Scientist: The target is a thioesterase from Sneathiella: MNNIPDGFTKSPRRSPLTDPWEPIYVKMAEAGGILAIEVREAHCNGRGFAHGGMIAALSDNTMGMSLVLKARKKFENDKLSAVTLSMTTDYVDSAQICDWLEFRANVLKVGRSIGFTEMKVVAIRDGEERLIARANASFKLV

The starting minibinder is: SDDDVRVRVVRADDNNPLLVEVIRKDGSKKFAALVDADDYDLDDYNLTEEEKELVRKAIKEKLAR

A model of the two together, with the target as the first chain:
């Protein structure tokens, strides 16, 4: 508890893919949701750095959740969901064990059938912030 | 008055997560959080007792639909 930044709580959203990566935390910001983890061995590749696939999966999850929430609110329709159409992830740096890693989504546009999002993944260690990855995605609203 | 907030609840997934927003008269958000509909504790948030009751009512109404 004392290591969790203000505003974060354990995410109530679960999935079989992300279960091995628990605990996963969430904070809701104006631009979108923010998921976060403390990097542990379960998140890492064989070289001890946060795995690029894990980063991509949590980025997709955060962007998709954020888009669906804004779309459901905008259209007053709790039956809307989202399917990823396209996602690009650029890896800028490495994250390592003990980093606090935040997946910060920004919903760019909520159209009637397609939504657009972007993402920054940042690592925080000793109060310093480093950019780890960036992403953008489009989703079909269904 | 200072109790003039409204509560908006949005389903966040097919399971049970809800987005809960407490919104002031001017439209600004006092509070937003993702909660578990089956197991939430509003004492973890900076809300008045009156605001907590409004949130509980809004969640109950949302789940009844």
């Amino acid at each position: 508890m004392n290591n969790i930044p203000d505003g974060f709580t354990k995410s109530p959203r679960r999935s079989p893919l992300t279960d091995p990566w628990e605990p996963i935390y969430v904070k809701m910001a104006e631009a979108g949701g923010i998921l976060a983890i403390e990097v542990r061995e379960a998140h890492c590749n064989g070289r001890g750095f946060a795995h690029g696939g894990m980063i991509a999966a949590l980025s997709d999850n955060t962007m998709g959740m954020s888009l669906v929430l804004k779309a459901r609110k905008k259209f007053e329709n709790d039956k809307l969901s989202a399917v990823t159409l396209s996602m690009t992830t650029d890896y800028v740096d490495s994250a390592q064990i003990c980093d606090w890693l935040e997946f910060r989504a920004n919903v760019l546009k909520v159209g009637r059938s397609i939504g657009f999002t972007e993402m920054k993944v940042v690592a925080i260690r000793d109060g310093e912030e480093r950019l780890i990855a960036r992403a953008n995605a489009s989703f079909k609203l269904v | 008055s200072d109790d003039d907030v409204r509560v908006r609840v949005v389903r966040a997934d097919d399971n049970n997560p809800l987005l809960v927003e407490v919104i002031r008269k001017d439209g600004s958000k006092k509070f937003a959080a993702l909660v578990d509909a089956d197991d939430y504790d509003l004492d973890d948030y900076n809300l008045t007792e009156e605001e907590k009751e409004l949130v509980r009512k809004a969640i109950k109404e949302k789940l009844a639909r």

Every structure and binding effect we discuss is computed rather than measured.

Should the binder mutant with P17F and D36L be considered a gain-of-binding variant?

Colleague: No, it is predicted to lose much of its binding. P17, on the binder's second strand, rests against target P12 and R13, while D36 only grazes P12. The mutant has no reliable placement, so its contacts are unknown. Phenylalanine may be too bulky there, but the two replacements can't be separated. The starting design stays.

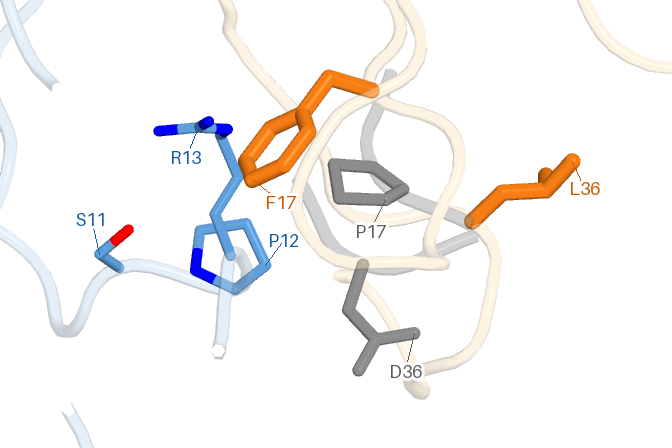
P17F and D36L near target S11, P12 and R13, overlaid on the earlier pose, with old side chains gray, new ones orange and target residues blue. These views use one predicted model apiece and draw its polar contacts as dashes; some don't hold up in repeat predictions, and the text doesn't count them.

Scientist: What would you expect from L19I with L34I?

Colleague: Expect far weaker binding. The binder's L19 lies against target M28 and L69, and its L34 against target P12, R13, V26 and M28. Isoleucine is just as hydrophobic but branches nearer the backbone. With no dependable pose left, I'd infer that shape matters on this patch.

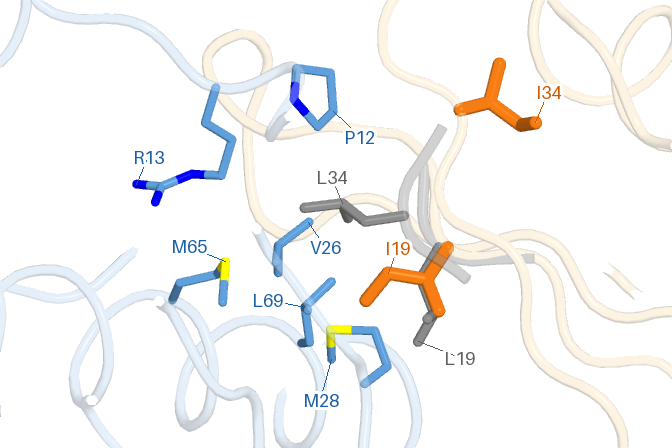
L19I and L34I overlaid on the earlier pose, near target P12, V26, M28 and L69.

Scientist: Could N15D, L34R and V35I together boost binding?

Colleague: No, predicted binding falls sharply, and the docking becomes uncertain. Binder N15 has no lasting target contact, and V35 only brushes target P12. L34R is the natural suspect, since it brings a charge to a largely nonpolar patch, though it isn't tested alone.

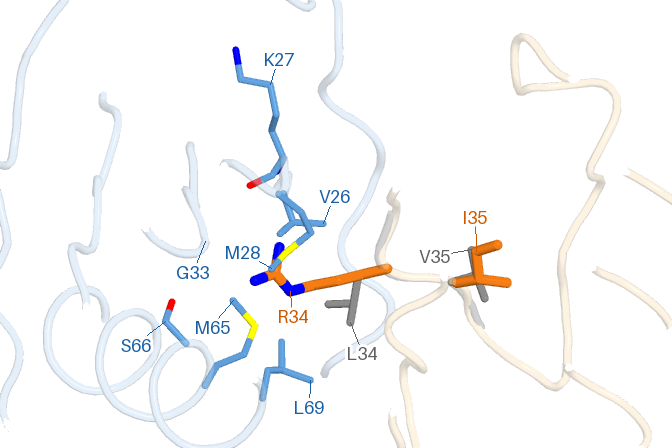
L34R and V35I overlaid on the earlier pose, near target V26, M28, M65 and L69.

Scientist: In what direction would E21F with A32E move binding?

Colleague: Far downward, in the prediction, with no trustworthy pose. Binder E21 forms a salt bridge with target K73, which phenylalanine cannot make. A32E also puts a charge where alanine just reaches the hydrophobic target M28. Either could be costly.

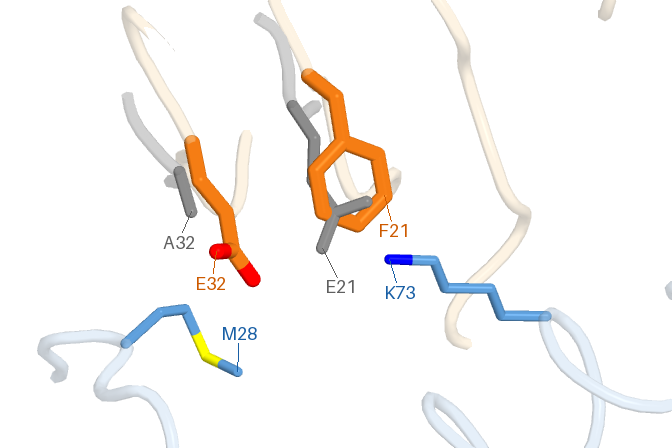
E21F and A32E with target M28 and K73.

Scientist: Evaluate the effect of A12G, A32Y and V35N on affinity.

Colleague: Predicted affinity decreases greatly. Binder A12 sits in a loop against target L69, and glycine removes that methyl group while probably loosening the loop. A32 and V35 have only glancing contacts. The mutant can't be placed reliably, so what tyrosine and asparagine do is unclear.

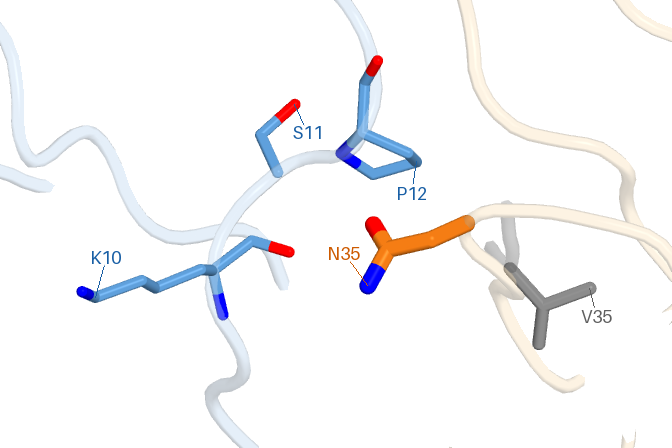
V35N overlaid on the earlier pose, beside target K10, S11 and P12.

Scientist: Does D13L with N16D help or hurt?

Colleague: It hurts badly in the prediction, leaving no convincing pose. The binder's D13 pairs with the target's R13, and leucine cannot keep that salt bridge. Binder N16 makes no steady contact, but changing it could still disturb the loop.

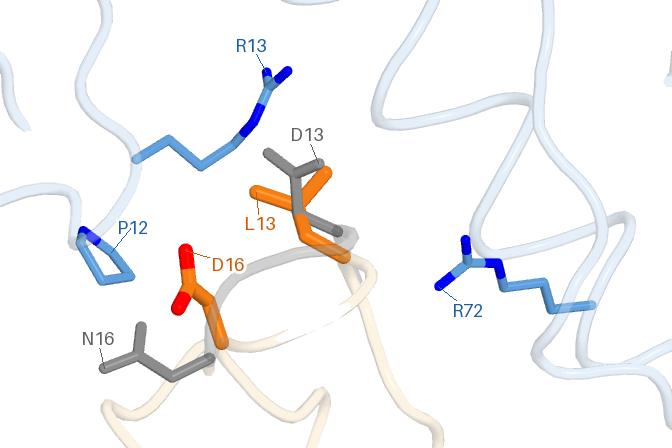
D13L and N16D with target P12, R13 and R72.

Scientist: Would R8Y with P17M count as a gain in binding?

Colleague: No, it is predicted to lose binding. Binder R8 leans on target K73 despite their shared positive charge. Tyrosine removes that repulsion, yet the pose becomes uncertain. Perhaps arginine's packing is useful, or methionine is too long where proline meets target P12 and R13.

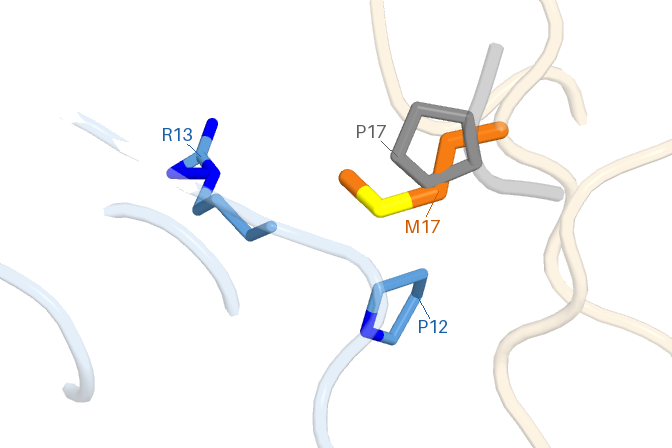
P17M beside target P12 and R13.

Scientist: What should I expect from R11Y, P17D and A33R?

Colleague: Expect much weaker binding, with no settled pose. Binder R11 makes a backbone hydrogen bond to target R72 and rests on D78, while A33 skims target M28. Aspartate at binder position 17 might seem suited to target R13, but any benefit is invisible in this combination.

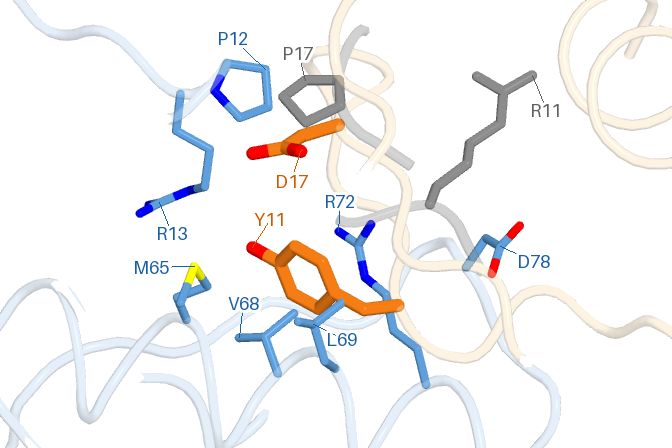
R11Y and P17D overlaid on the earlier pose, near target P12, R13, R72 and D78.

Scientist: Could A32V with L34I strengthen binding?

Colleague: No, the pair is predicted to reduce binding a great deal. Both put beta-branched side chains on the binder's third strand, where the originals meet target M28. That normally suits a strand, but the docking is unreliable. L34I recurring in a loss suggests leucine's shape matters, without proving it.

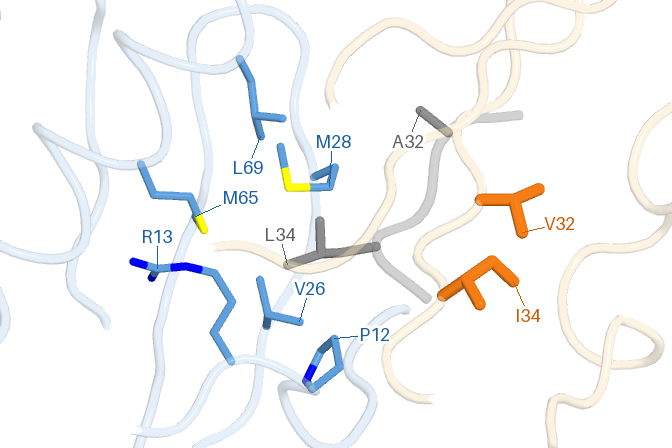
A32V and L34I overlaid on the earlier pose, near target P12, V26 and M28.

Scientist: Which way would K29H, L34F and D36P move binding?

Colleague: Steeply downward, as modelled, and the placement is doubtful. Binder K29 bridges to target E30 while lying near the like-charged K73; mostly neutral histidine would weaken both interactions. Phenylalanine may crowd leucine's site, and proline may distort the third strand.

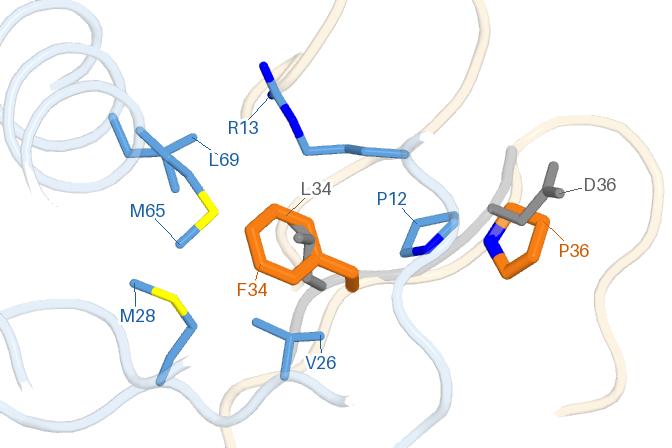
L34F and D36P with target P12, V26, M28 and M65.

Scientist: How do R8S, D13L and L19F affect affinity?

Colleague: Predicted affinity decreases. Serine shortens the side chain lying on target K73, leucine gives up the charge pairing with target R13, and phenylalanine adds bulk where L19 meets target M28 and L69. Without a credible pose, I can't apportion the loss.

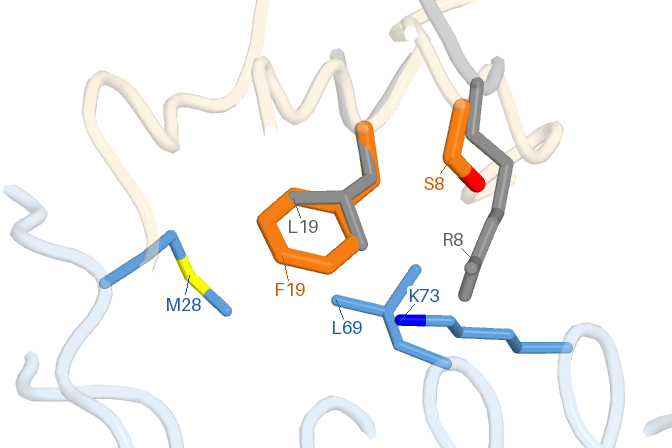
R8S and L19F with target M28, L69 and K73.

Scientist: Do D13E, A33Y and D36E help or hurt?

Colleague: They hurt heavily in the prediction. Both glutamates keep their charge but reach farther, and tyrosine is much larger than the alanine skimming target M28. No dependable pose shows whether the bridge to target R13 survives, so the contacts don't explain this result.

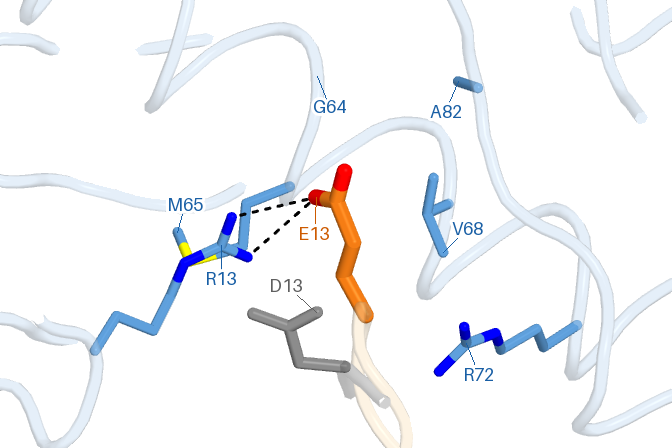
D13E with target R13, M65, V68 and R72.

Scientist: Is E21D with L34F a gain-of-binding mutant?

Colleague: No, it shows a large predicted loss and an uncertain pose. Aspartate may be too short to reach target K73, and an aromatic ring may fit poorly against target V26 and M28. The starting design remains the best design so far.

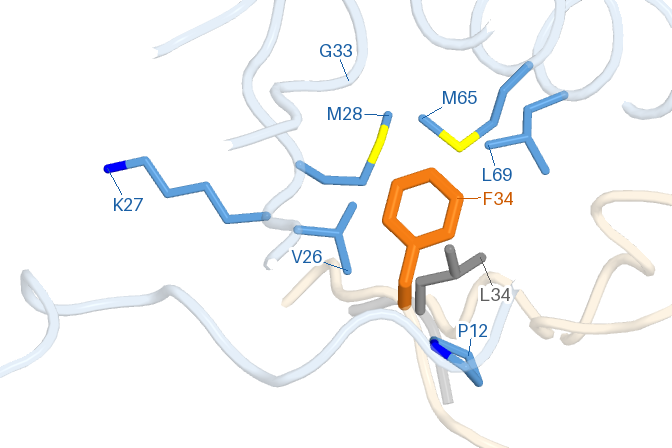
L34F among target P12, V26, M28 and M65.

Scientist: What would you expect with R11E and K62N?

Colleague: Expect far weaker binding. Binder K62, on the helix, forms a salt bridge with target D78, and R11 also rests against D78. The mutant removes both positive charges and adds a negative one. Repulsion is plausible, though there is no reliable pose to confirm it.

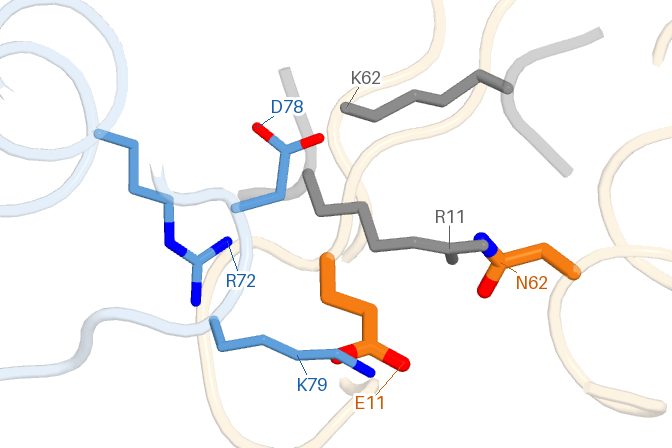
R11E and K62N with target R72, D78 and K79.

Scientist: Could R8P, V10G and L34I improve binding?

Colleague: No, modelled binding drops steeply, and the docking is unresolved. Binder V10 lies against target R72 and K73, and glycine removes its side chain. Glycine and proline may also destabilize the first strand, while L34I again reshapes the hydrophobic contact.

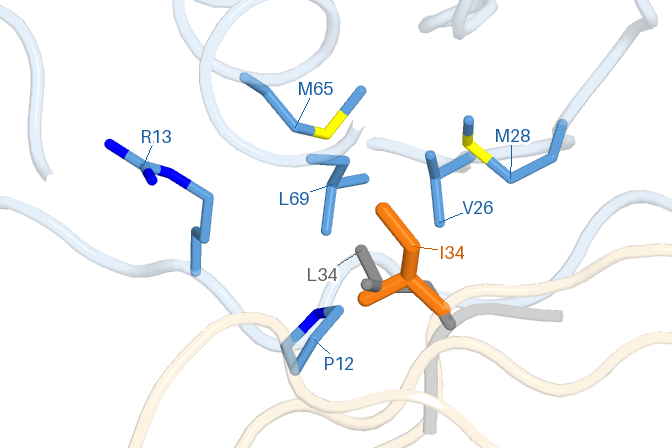
L34I with target P12, V26, M28 and M65.

Scientist: In what direction would R11P with E53A move binding?

Colleague: Upward, in the prediction. Binder P11 keeps the backbone hydrogen bond to target R72, presumably through its carbonyl, and still rests on D78. Binder V10 now also reaches target L69, and D13 gains a backbone hydrogen bond to R72. Position 53, on the binder's helix, has no steady target contact either way. Proline may hold the backbone in a useful shape, which tyrosine and glutamate would not, but E53A could contribute too. This becomes the best design so far.

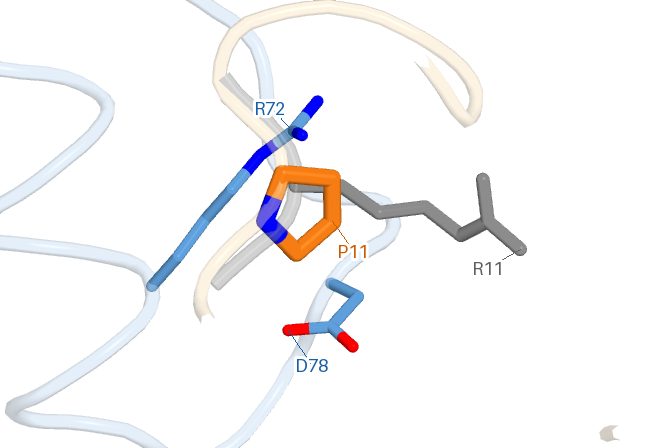
R11P beside target R72 and D78.

Scientist: Evaluate adding V10I, P17T and V35I to that design.

Colleague: Predicted affinity increases. Binder I10 stays against target R72 and K73 but no longer reaches L69. T17 keeps proline's contacts with target P12 and R13, and I35 still only grazes P12. Binder D13 loses both its salt bridge to target R13 and its backbone bond to R72, so the contacts don't explain the gain. The new residues all favor strands, which might steady the sheet. All three carry forward, and V35I evidently can be tolerated despite its earlier appearance in a loss.

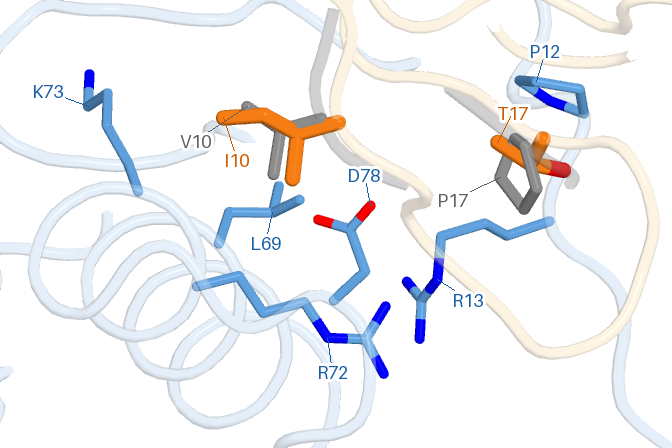
V10I and P17T with target P12, R13, R72 and K73.

Scientist: On top of those, does T17A with Y45M help or hurt?

Colleague: It helps, as predicted binding rises. Binder A17 keeps the contact with target P12 but lets go of R13, and binder A12 gains a backbone hydrogen bond to that arginine. In a binder loop, Y45 rests on target T9, whereas M45 has no steady contact. The smaller alanine may let the arginine settle against the backbone, though neither replacement is isolated. Both are kept.

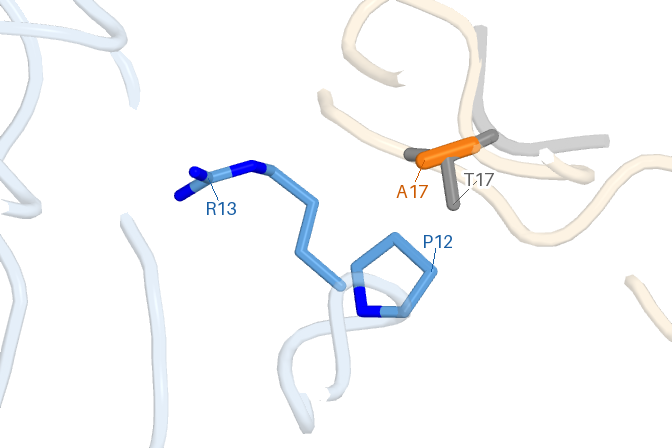
T17A beside target P12 and R13.

Scientist: Which design is best overall?

Colleague: That last mutant, with a confidently modelled interface and far better predicted binding than the start. It carries V10I, R11P, P17A, V35I, Y45M and E53A: SDDDVRVRVIPADDNNALLVEVIRKDGSKKFAALIDADDYDLDDMNLTEEEKALVRKAIKEKLAR

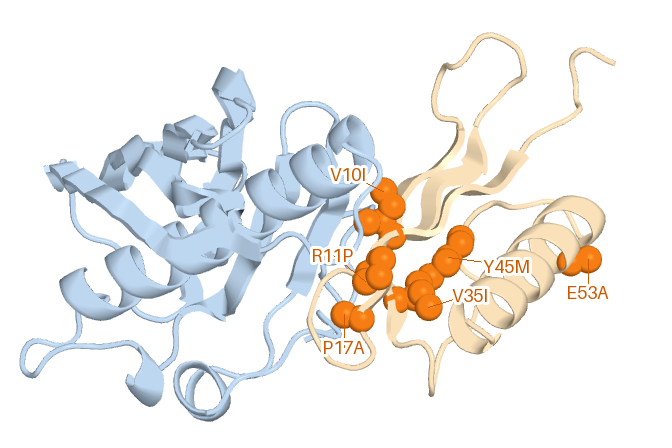
The final complex, with the target pale blue, the binder pale orange and side chains that differ from the start as orange spheres.

Scientist: What does this target want from a binder?

Colleague: The predictions favor a hydrophobic center, with binder L19 against target M28 and L69, and binder L34 against target P12, V26, M28 and M65. Every mutant altering either leucine fares worse, although always alongside other replacements.

Around that center, they favor retaining the binder's charge pairs: E21 with target K73, K29 with target E30, and K62 with target D78. The salt bridge from binder D13 appears dispensable, as that residue ends up simply resting on target R13.

Along the binder's first strand and loop, they favor a branched hydrophobic residue at 10 against target R72 and K73, proline at 11 with a backbone bond to R72, and alanine at 12 with one to target R13. Position 17 seems to suit a small, uncharged side chain against target P12.

The changes to avoid, judging from combined replacements, are bulk or charge at binder positions 17, 32 and 33, glycine at 10 or 12, reshaping the two leucines, and adding negative charge beside target D78.